# Side-chain requirements of a minibinder against an Mrr domain protein

A tyrosine in a target loop is the most distinctive residue of this site, offering both an aromatic ring to pack against and a hydroxyl for hydrogen bonding. The target is a restriction endonuclease type IV Mrr domain-containing protein from Methanomicrobiales, and its partner is a helical minibinder of 88 residues.

Target sequence: MYDSLFDITIKRVQSWSPEREYPKEPDYSDDLWRFLSQRISSATVTRDDKNDKKGLDLGIRQDSMYGIRSVGIELKRNFKSARGLKELVGQLETKGRHYDDIIILFIGETSNNMIVKTREWIRGKADPITGISSKHYKIIIKGSKIP

Starting binder: SIIESLRAARRSPDPRERVREVLRRLEAEYERRARRADIEDEAAQAELRQLRNIVRHLQGILERYANASDEVLRQVLRHLIRDIEASQ

Backbone model:
């Protein structure tokens, strides 16, 4: 099967475990950035929230003979509140526009209700007739076992 | 198969138009499968993502090589065919 940049990135994020417990959410984004930079050699991995100030936590970009592809990652730690959901949705609707596909990564204690609501939001974005051109989303959940 | 369609496009006297025809057929196939696929069926969703990847490559090829000669386009298609074959 011919894997897309999105599929490759999903697989690598699914295999990721942080090297240690960190005090702040951006520290986990730094850890993931180092991990992905070493494991997606066909692409450039950047901290887009720092580098461009207009992007999600990470951007993964591949420029191949078949065109430019991009994946954005937004990481949320201990995602449990309606306020947090509104913030996430706002970031996806604005900063997410810069990417072909998006991974939403939940780490730490994530409430099931918030996961369900995020899936409902994604379903509202699906267009059953024109989905080929629309942005795809993947939710990845790393449980409270992240050190 | 997709590979045979791309091989035929590469041999065509008008490879650009043949790629557009392949692209239209694959887009229609994606839409048909996407309507039937359960969003919670990960295997089906993975297959959809792979089909979409090929569609996006053809779109990118048509865009990036819009002003290129037919021979350049044939060479790009040869590389795409080999990349797809290598992943099987």
């Amino acid at each position: 099967m011919y894997d897309s940049l999105f599929d490759i990135t999903i697989k690598r994020v699914q295999s990721w475990s942080p090297e240690r417990e960190y005090p702040k959410e951006p520290d986990y984004s730094d850890d993931l950035w180092r991990f992905l930079s070493q494991r997606i050699s066909s692409a450039t991995v950047t901290r887009d929230d720092k580098n461009d100030k207009k992007g999600l936590d990470l951007g993964i970009r591949q420029d191949s003979m078949y065109g430019i592809r991009s994946v954005g990652i937004e990481l949320k730690r201990n995602f449990k509140s309606a306020r947090g959901l509104k913030e996430l949705v706002g970031q996806l609707e604005t900063k997410g526009r810069h990417y072909d596909d998006i991974i939403i990564l939940f780490i730490g204690e994530t409430s099931n209700n918030m996961i369900v609501k995020t899936r409902e939001w994604i379903r509202g974005k699906a267009d059953p007739i024109t989905g080929i051109s629309s942005k795809h989303y993947k939710i990845i959940i790393k449980g409270s076992k992240i050190p | 198969s997709i590979i045979e369609s791309l091989r035929a496009a590469r041999r065509s006297p008008d490879p650009r138009e043949r790629v557009r025809e392949v692209l239209r057929r694959l887009e229609a196939e994606y839409e048909r499968r996407a309507r039937r696929a359960d969003i919670e069926d990960e295997a089906a969703q993975a297959e959809l993502r792979q089909l979409r990847n090929i569609v996006r490559h053809l779109q990118g090829i048509l865009e990036r090589y819009a002003n290129a000669s037919d021979e350049v386009l044939r060479q790009v298609l040869r590389h795409l065919i080999r990349d797809i074959e290598a992943s099987q």

All structures and outcomes here are computed predictions, and none has been measured.

At the start, binder helices 3 and 4 both meet that tyrosine, target Y66, as well as target Y2. Arginines along helix 3 pair with target D7, D63 and D101, while the preceding loop reaches target R123. Residues belong to the binder unless labelled as the target's. Each design is built on the baseline, the best design so far, and compared with it.

## 1. E40F and H57N

The binder with E40F and H57N is predicted to bind more avidly than the starting baseline. Loop residue 40 trades a salt bridge with target R123 for packing against target R119 and R123, whose long side chains can accommodate a ring. In helix 3, N57 gives up the histidine's contacts with target Y2, stays against target Y66 and hydrogen-bonds to target R69. Either edit could be responsible, and both are carried forward.

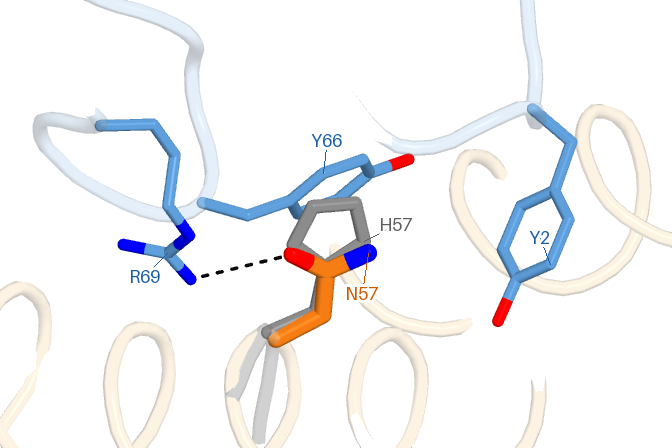
H57N near target Y2, Y66 and R69, with the old side chain gray, the new one orange and target residues blue. These views use one predicted model apiece and draw its polar contacts as dashes; the text follows the consensus of the predictions, so the two can differ.

## 2. R49K and V76L

With R49K and V76L, modelled binding is probably looser than the baseline's. In helix 3, K49 keeps the salt bridge to target D7 and contact with target F6, but its other packing shifts from target D7 and I10 to target H136. In helix 4, L76 only grazes target M65 and Y66, against which valine rests. Their effects cannot be separated, and neither edit is kept.

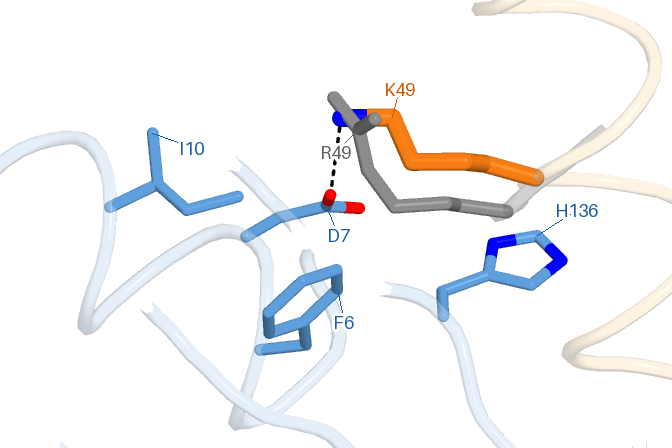
R49K with target F6, D7, I10 and H136.

## 3. H79Y

The H79Y variant is computed to engage the target about as strongly as the baseline. Either ring at this helix 4 position lies against target M65, and a backbone hydrogen bond with target Y66 persists. Tyrosine appears to add nothing, so H79 stays.

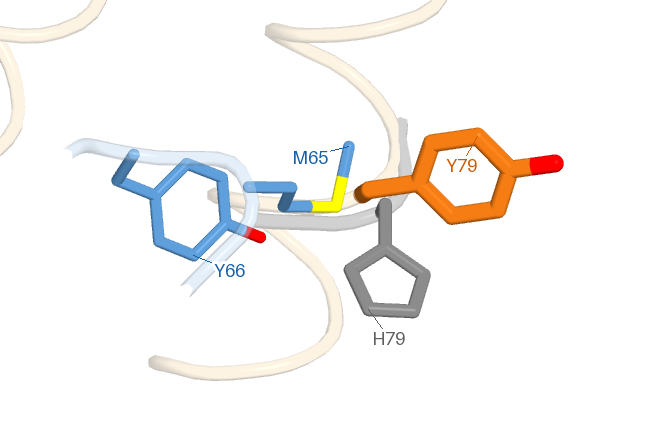
H79Y beside target M65 and Y66.

## 4. G60M and H79L

For G60M with H79L, the predicted change in binding is a large decrease. G60 in helix 3 scarcely reaches target Y66, whereas methionine presses against target Y66, G67 and R69. L79 still meets target M65 but lacks the backbone hydrogen bond with target Y66. Methionine may crowd the target loop, although its effect is not isolated. Both edits are dropped.

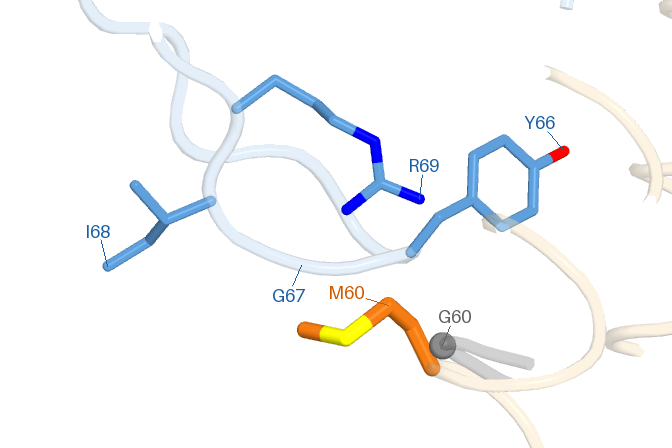
G60M with target Y66, G67, I68 and R69.

## 5. F40W

The F40W form is expected to grip the target about as tightly as the baseline. Tryptophan retains packing against target R119 but leaves target R123. The larger ring apparently offers no advantage on this arginine pair, and F40 remains.

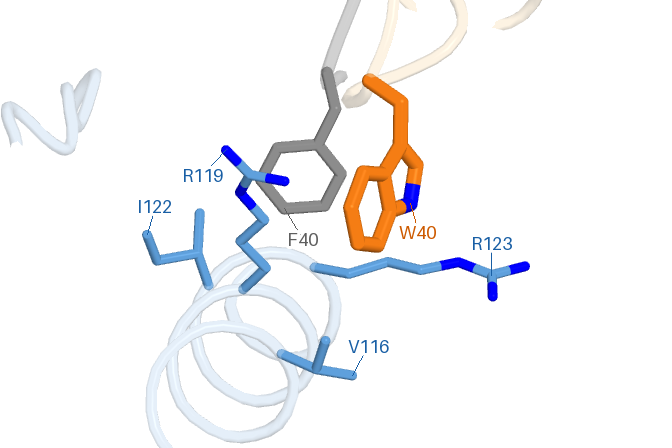
F40W near target V116, R119, I122 and R123.

## 6. I39F

The binder with I39F is predicted to bind about as avidly as the baseline. This loop residue keeps its contact with target I122 while exchanging target R123 for target R119. The patch seems to accept either a branched or an aromatic hydrophobe, and I39 is retained.

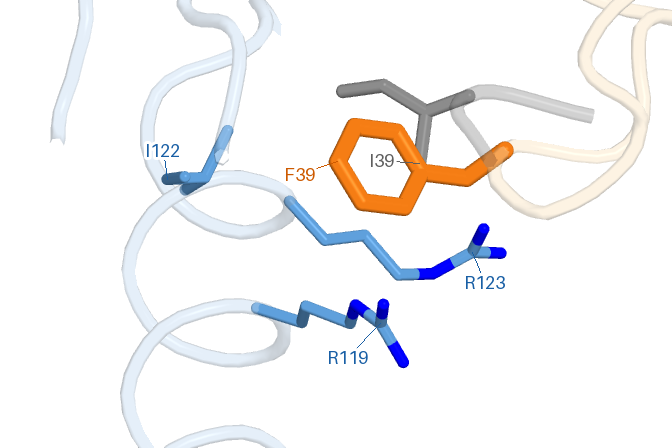
I39F with target R119, I122 and R123.

## 7. R52L and G60I

With R52L and G60I, modelled binding is probably far looser than the baseline's. The binder cannot be placed reliably, so its new contacts are unknown. Leucine cannot reproduce the salt bridge from R52 to target D101 or its hydrogen bond to target H136, and isoleucine adds bulk near target Y66. Both designs that replace G60 fare much worse, which suggests limited room, but each carries a second edit. Neither edit is kept.

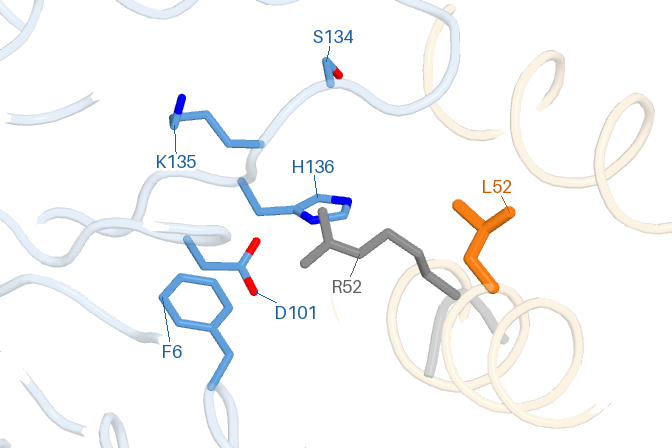
R52L with target F6, D101, S134, K135 and H136.

## 8. R49Y

The R49Y variant is computed to engage the target less strongly than the baseline. Tyrosine lies against target F6 and H136, losing the salt bridge to target D7 and the packing against target D7 and I10. The earlier lysine design keeps that bridge yet also falls behind, so arginine's shape may matter alongside its charge, though V76L clouds the comparison. R49 stays.

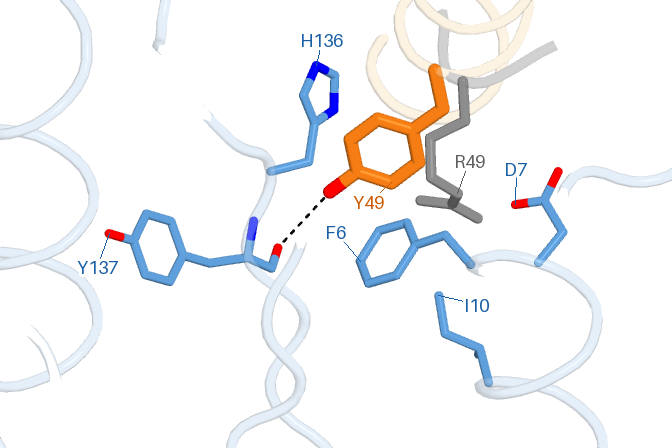
R49Y among target F6, D7, I10, H136 and Y137.

## 9. D83E

For D83E, the predicted change in binding is an increase. In the baseline, D83 on helix 4 hydrogen-bonds to target Y66. Glutamate hydrogen-bonds to both target Y2 and Y66 and packs against them, presumably because its extra methylene supplies the reach. Q50 also gains contacts with target M1 and Y2, although I54 and H79 lose backbone hydrogen bonds. E83 joins the baseline.

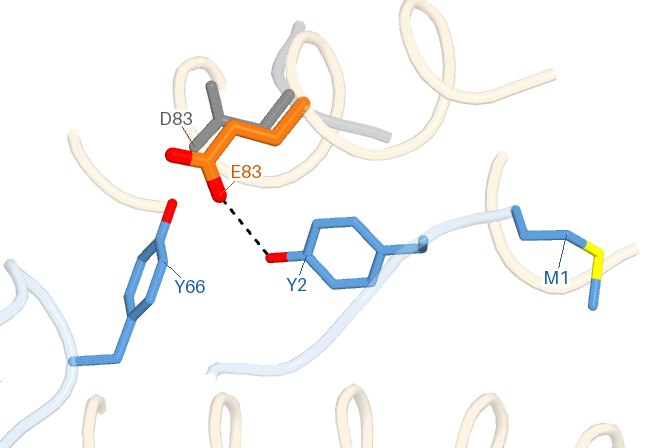
D83E with target M1, Y2 and Y66.

## 10. R64L and I84L

The form with R64L and I84L is expected to grip about as tightly as the baseline. In helix 3, R64 forms a salt bridge with target D63, bonds to the backbone of target S64 and touches target G67. Leucine instead rests against target Y66. In helix 4, L84 preserves isoleucine's packing against target Y2. Neither edit is adopted.

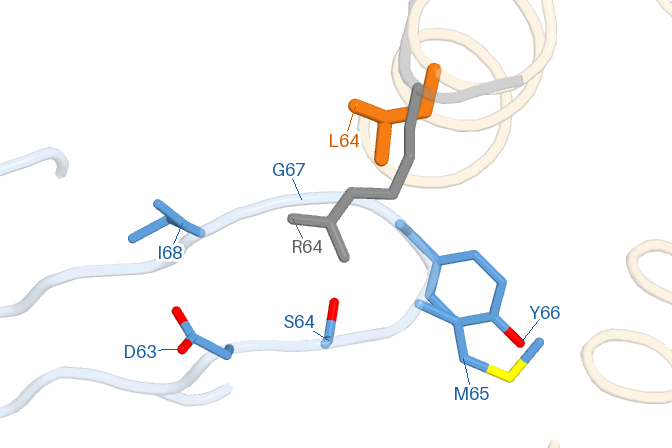
R64L beside target residues D63 through I68.

## 11. A43E

The binder with A43E is predicted to bind about as avidly as the baseline. Neither side chain at this helix 3 position makes lasting contact with the target, which probably explains why the added charge matters little. A43 remains.

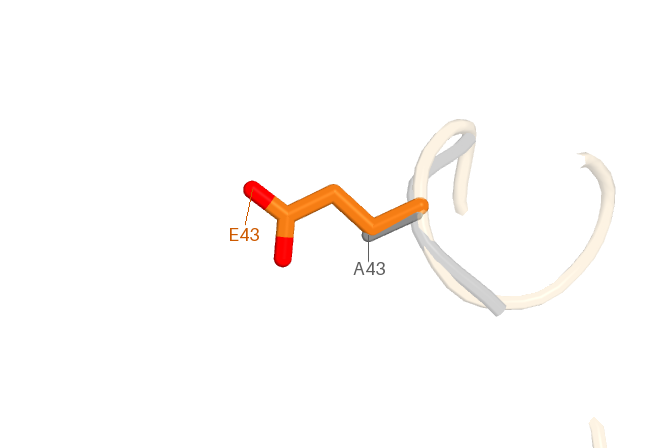
A43E, with no target residue near enough to be drawn.

## 12. R64L

With R64L alone, modelled binding is probably indistinguishable from the baseline's. Leucine again exchanges polar contacts with target D63 and S64 for packing against target Y66. The new packing may offset the loss, or the salt bridge may contribute little to begin with. R64 is retained.

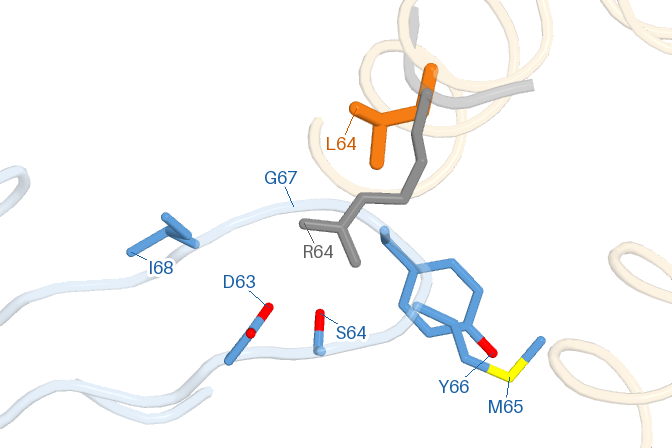
R64L with target D63, S64, M65, Y66, G67 and I68.

## 13. Q50K and N57W

The variant with Q50K and N57W is computed to engage the target far less strongly than the baseline. Q50 in helix 3 hydrogen-bonds to target D3, D7 and the backbone of target Y2, whereas lysine only touches target M1. W57 lies against both target tyrosines but lacks asparagine's hydrogen bonds to target Y2 and R69. L80 and E83 also lose contact with target Y2. Together the edits seem to disrupt the polar network around that residue, and both are discarded.

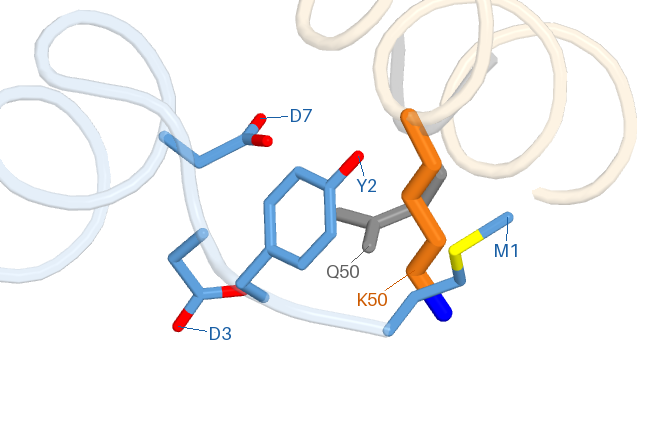
Q50K near target M1, Y2, D3 and D7.

## 14. N53E

For N53E, the predicted change in binding is a decrease. Glutamate at this helix 3 position still packs against target Y2 and S4 and gains a salt bridge with target R69. However, both it and Q50 lose hydrogen bonds to the backbone of target Y2, and Q50 loses its bond to target D3. The amide, which can donate hydrogen bonds as well as accept them, may suit this network better. N53 stays.

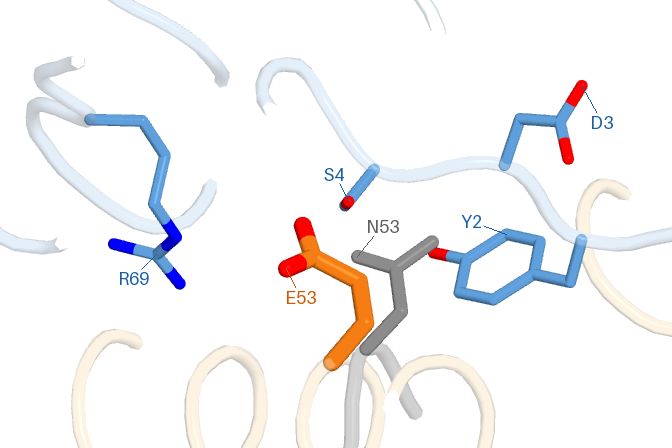
N53E with target Y2, D3, S4 and R69.

## 15. Y65N and S87A

The form with Y65N and S87A is expected to grip about as tightly as the baseline. In helix 3, N65 loses tyrosine's hydrogen bond to the backbone of target M65. Near the end of helix 4, A87 loses serine's bond to the backbone of target Y2 but keeps its packing and its main-chain bond with target M1. Both hydroxyls appear dispensable, though the baseline is unchanged.

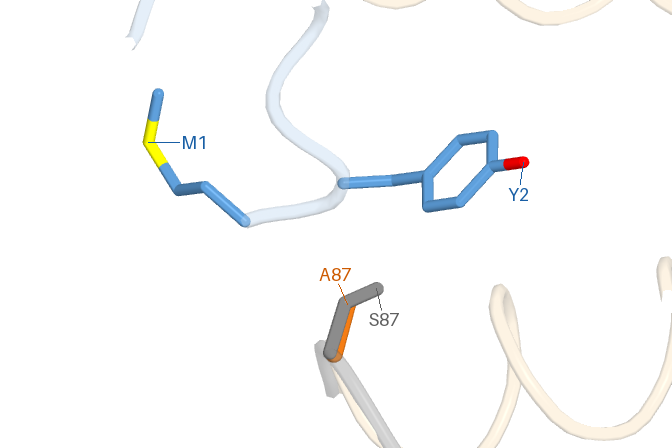
S87A beside target M1 and Y2.

## 16. I84Y

The binder with I84Y is predicted to bind far less avidly than the baseline. Y84 still touches target Y2, but Q50 and I54 no longer pack against that residue, and Q50 loses its bond to target D3. Since leucine is tolerated here in design 10, the larger ring plausibly disturbs how target Y2 sits among its neighbours. I84 remains.

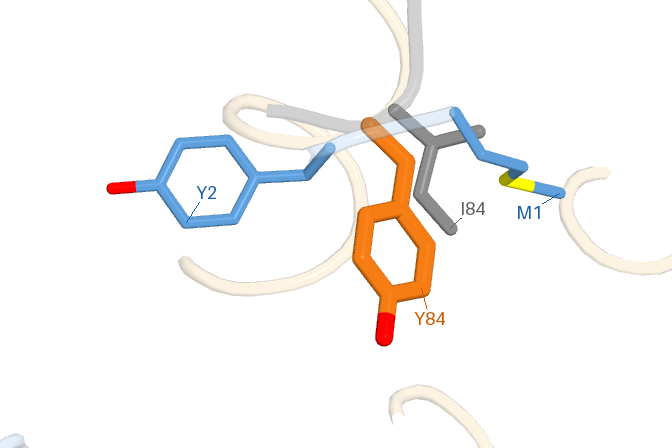
I84Y with target M1 and Y2.

## 17. I61V

With I61V, modelled binding is probably on a par with the baseline's. Valine is a carbon smaller but still reaches target Y66 from helix 3, suggesting that either branched hydrophobe suffices. I61 is kept.

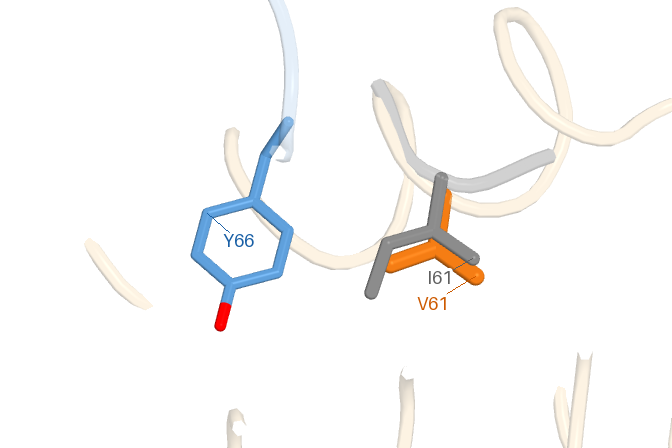
I61V next to target Y66.

## 18. E83Q

The E83Q variant is computed to engage the target far less strongly than the baseline. Glutamine packs against both target tyrosines but hydrogen-bonds only to target Y66, and Q50 loses its contacts with target M1 and Y2. Aspartate has the charge and glutamine the length, yet neither matches glutamate, which suggests that both properties are needed. E83 stays.

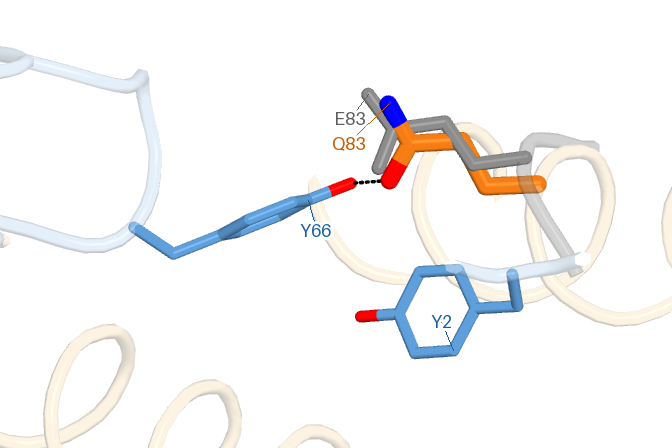
E83Q with target Y2 and Y66.

## The final design and what the predictions favor

The best overall is design 9, which carries E40F, H57N and D83E. It is predicted to bind far better than the start, and its interface is modelled with confidence.

Final binder: SIIESLRAARRSPDPRERVREVLRRLEAEYERRARRADIFDEAAQAELRQLRNIVRNLQGILERYANASDEVLRQVLRHLIREIEASQ

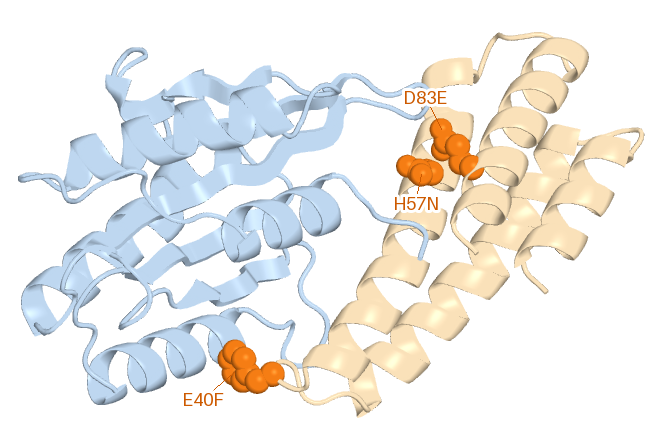
The final complex, with the target pale blue, the binder pale orange and side chains that differ from the start as orange spheres.

The predictions favor a binder that holds target Y2 and Y66 together. The clearest preferences are glutamate at position 83, bonding to both tyrosines, and an aliphatic residue the size of isoleucine or leucine at 84. Asparagine is favored over glutamate at 53, and arginine is the preferred residue at 49, facing target F6 and D7.

Support for other positions comes from paired edits and is less certain: amides at 50 and 57, an aromatic ring at 40 against target R119, arginine at 52 facing target D101, and glycine at 60. Positions 39, 43, 61, 64, 65 and 87 tolerate the substitutions tried, and 79 accepts tyrosine.

The predictions disfavor neutralizing E83, placing tyrosine at 49 or 84, and probably adding bulk at 57 or 60. On this surface, a new salt bridge or extra packing does not appear to compensate for disturbing the hydrogen-bond network around target Y2.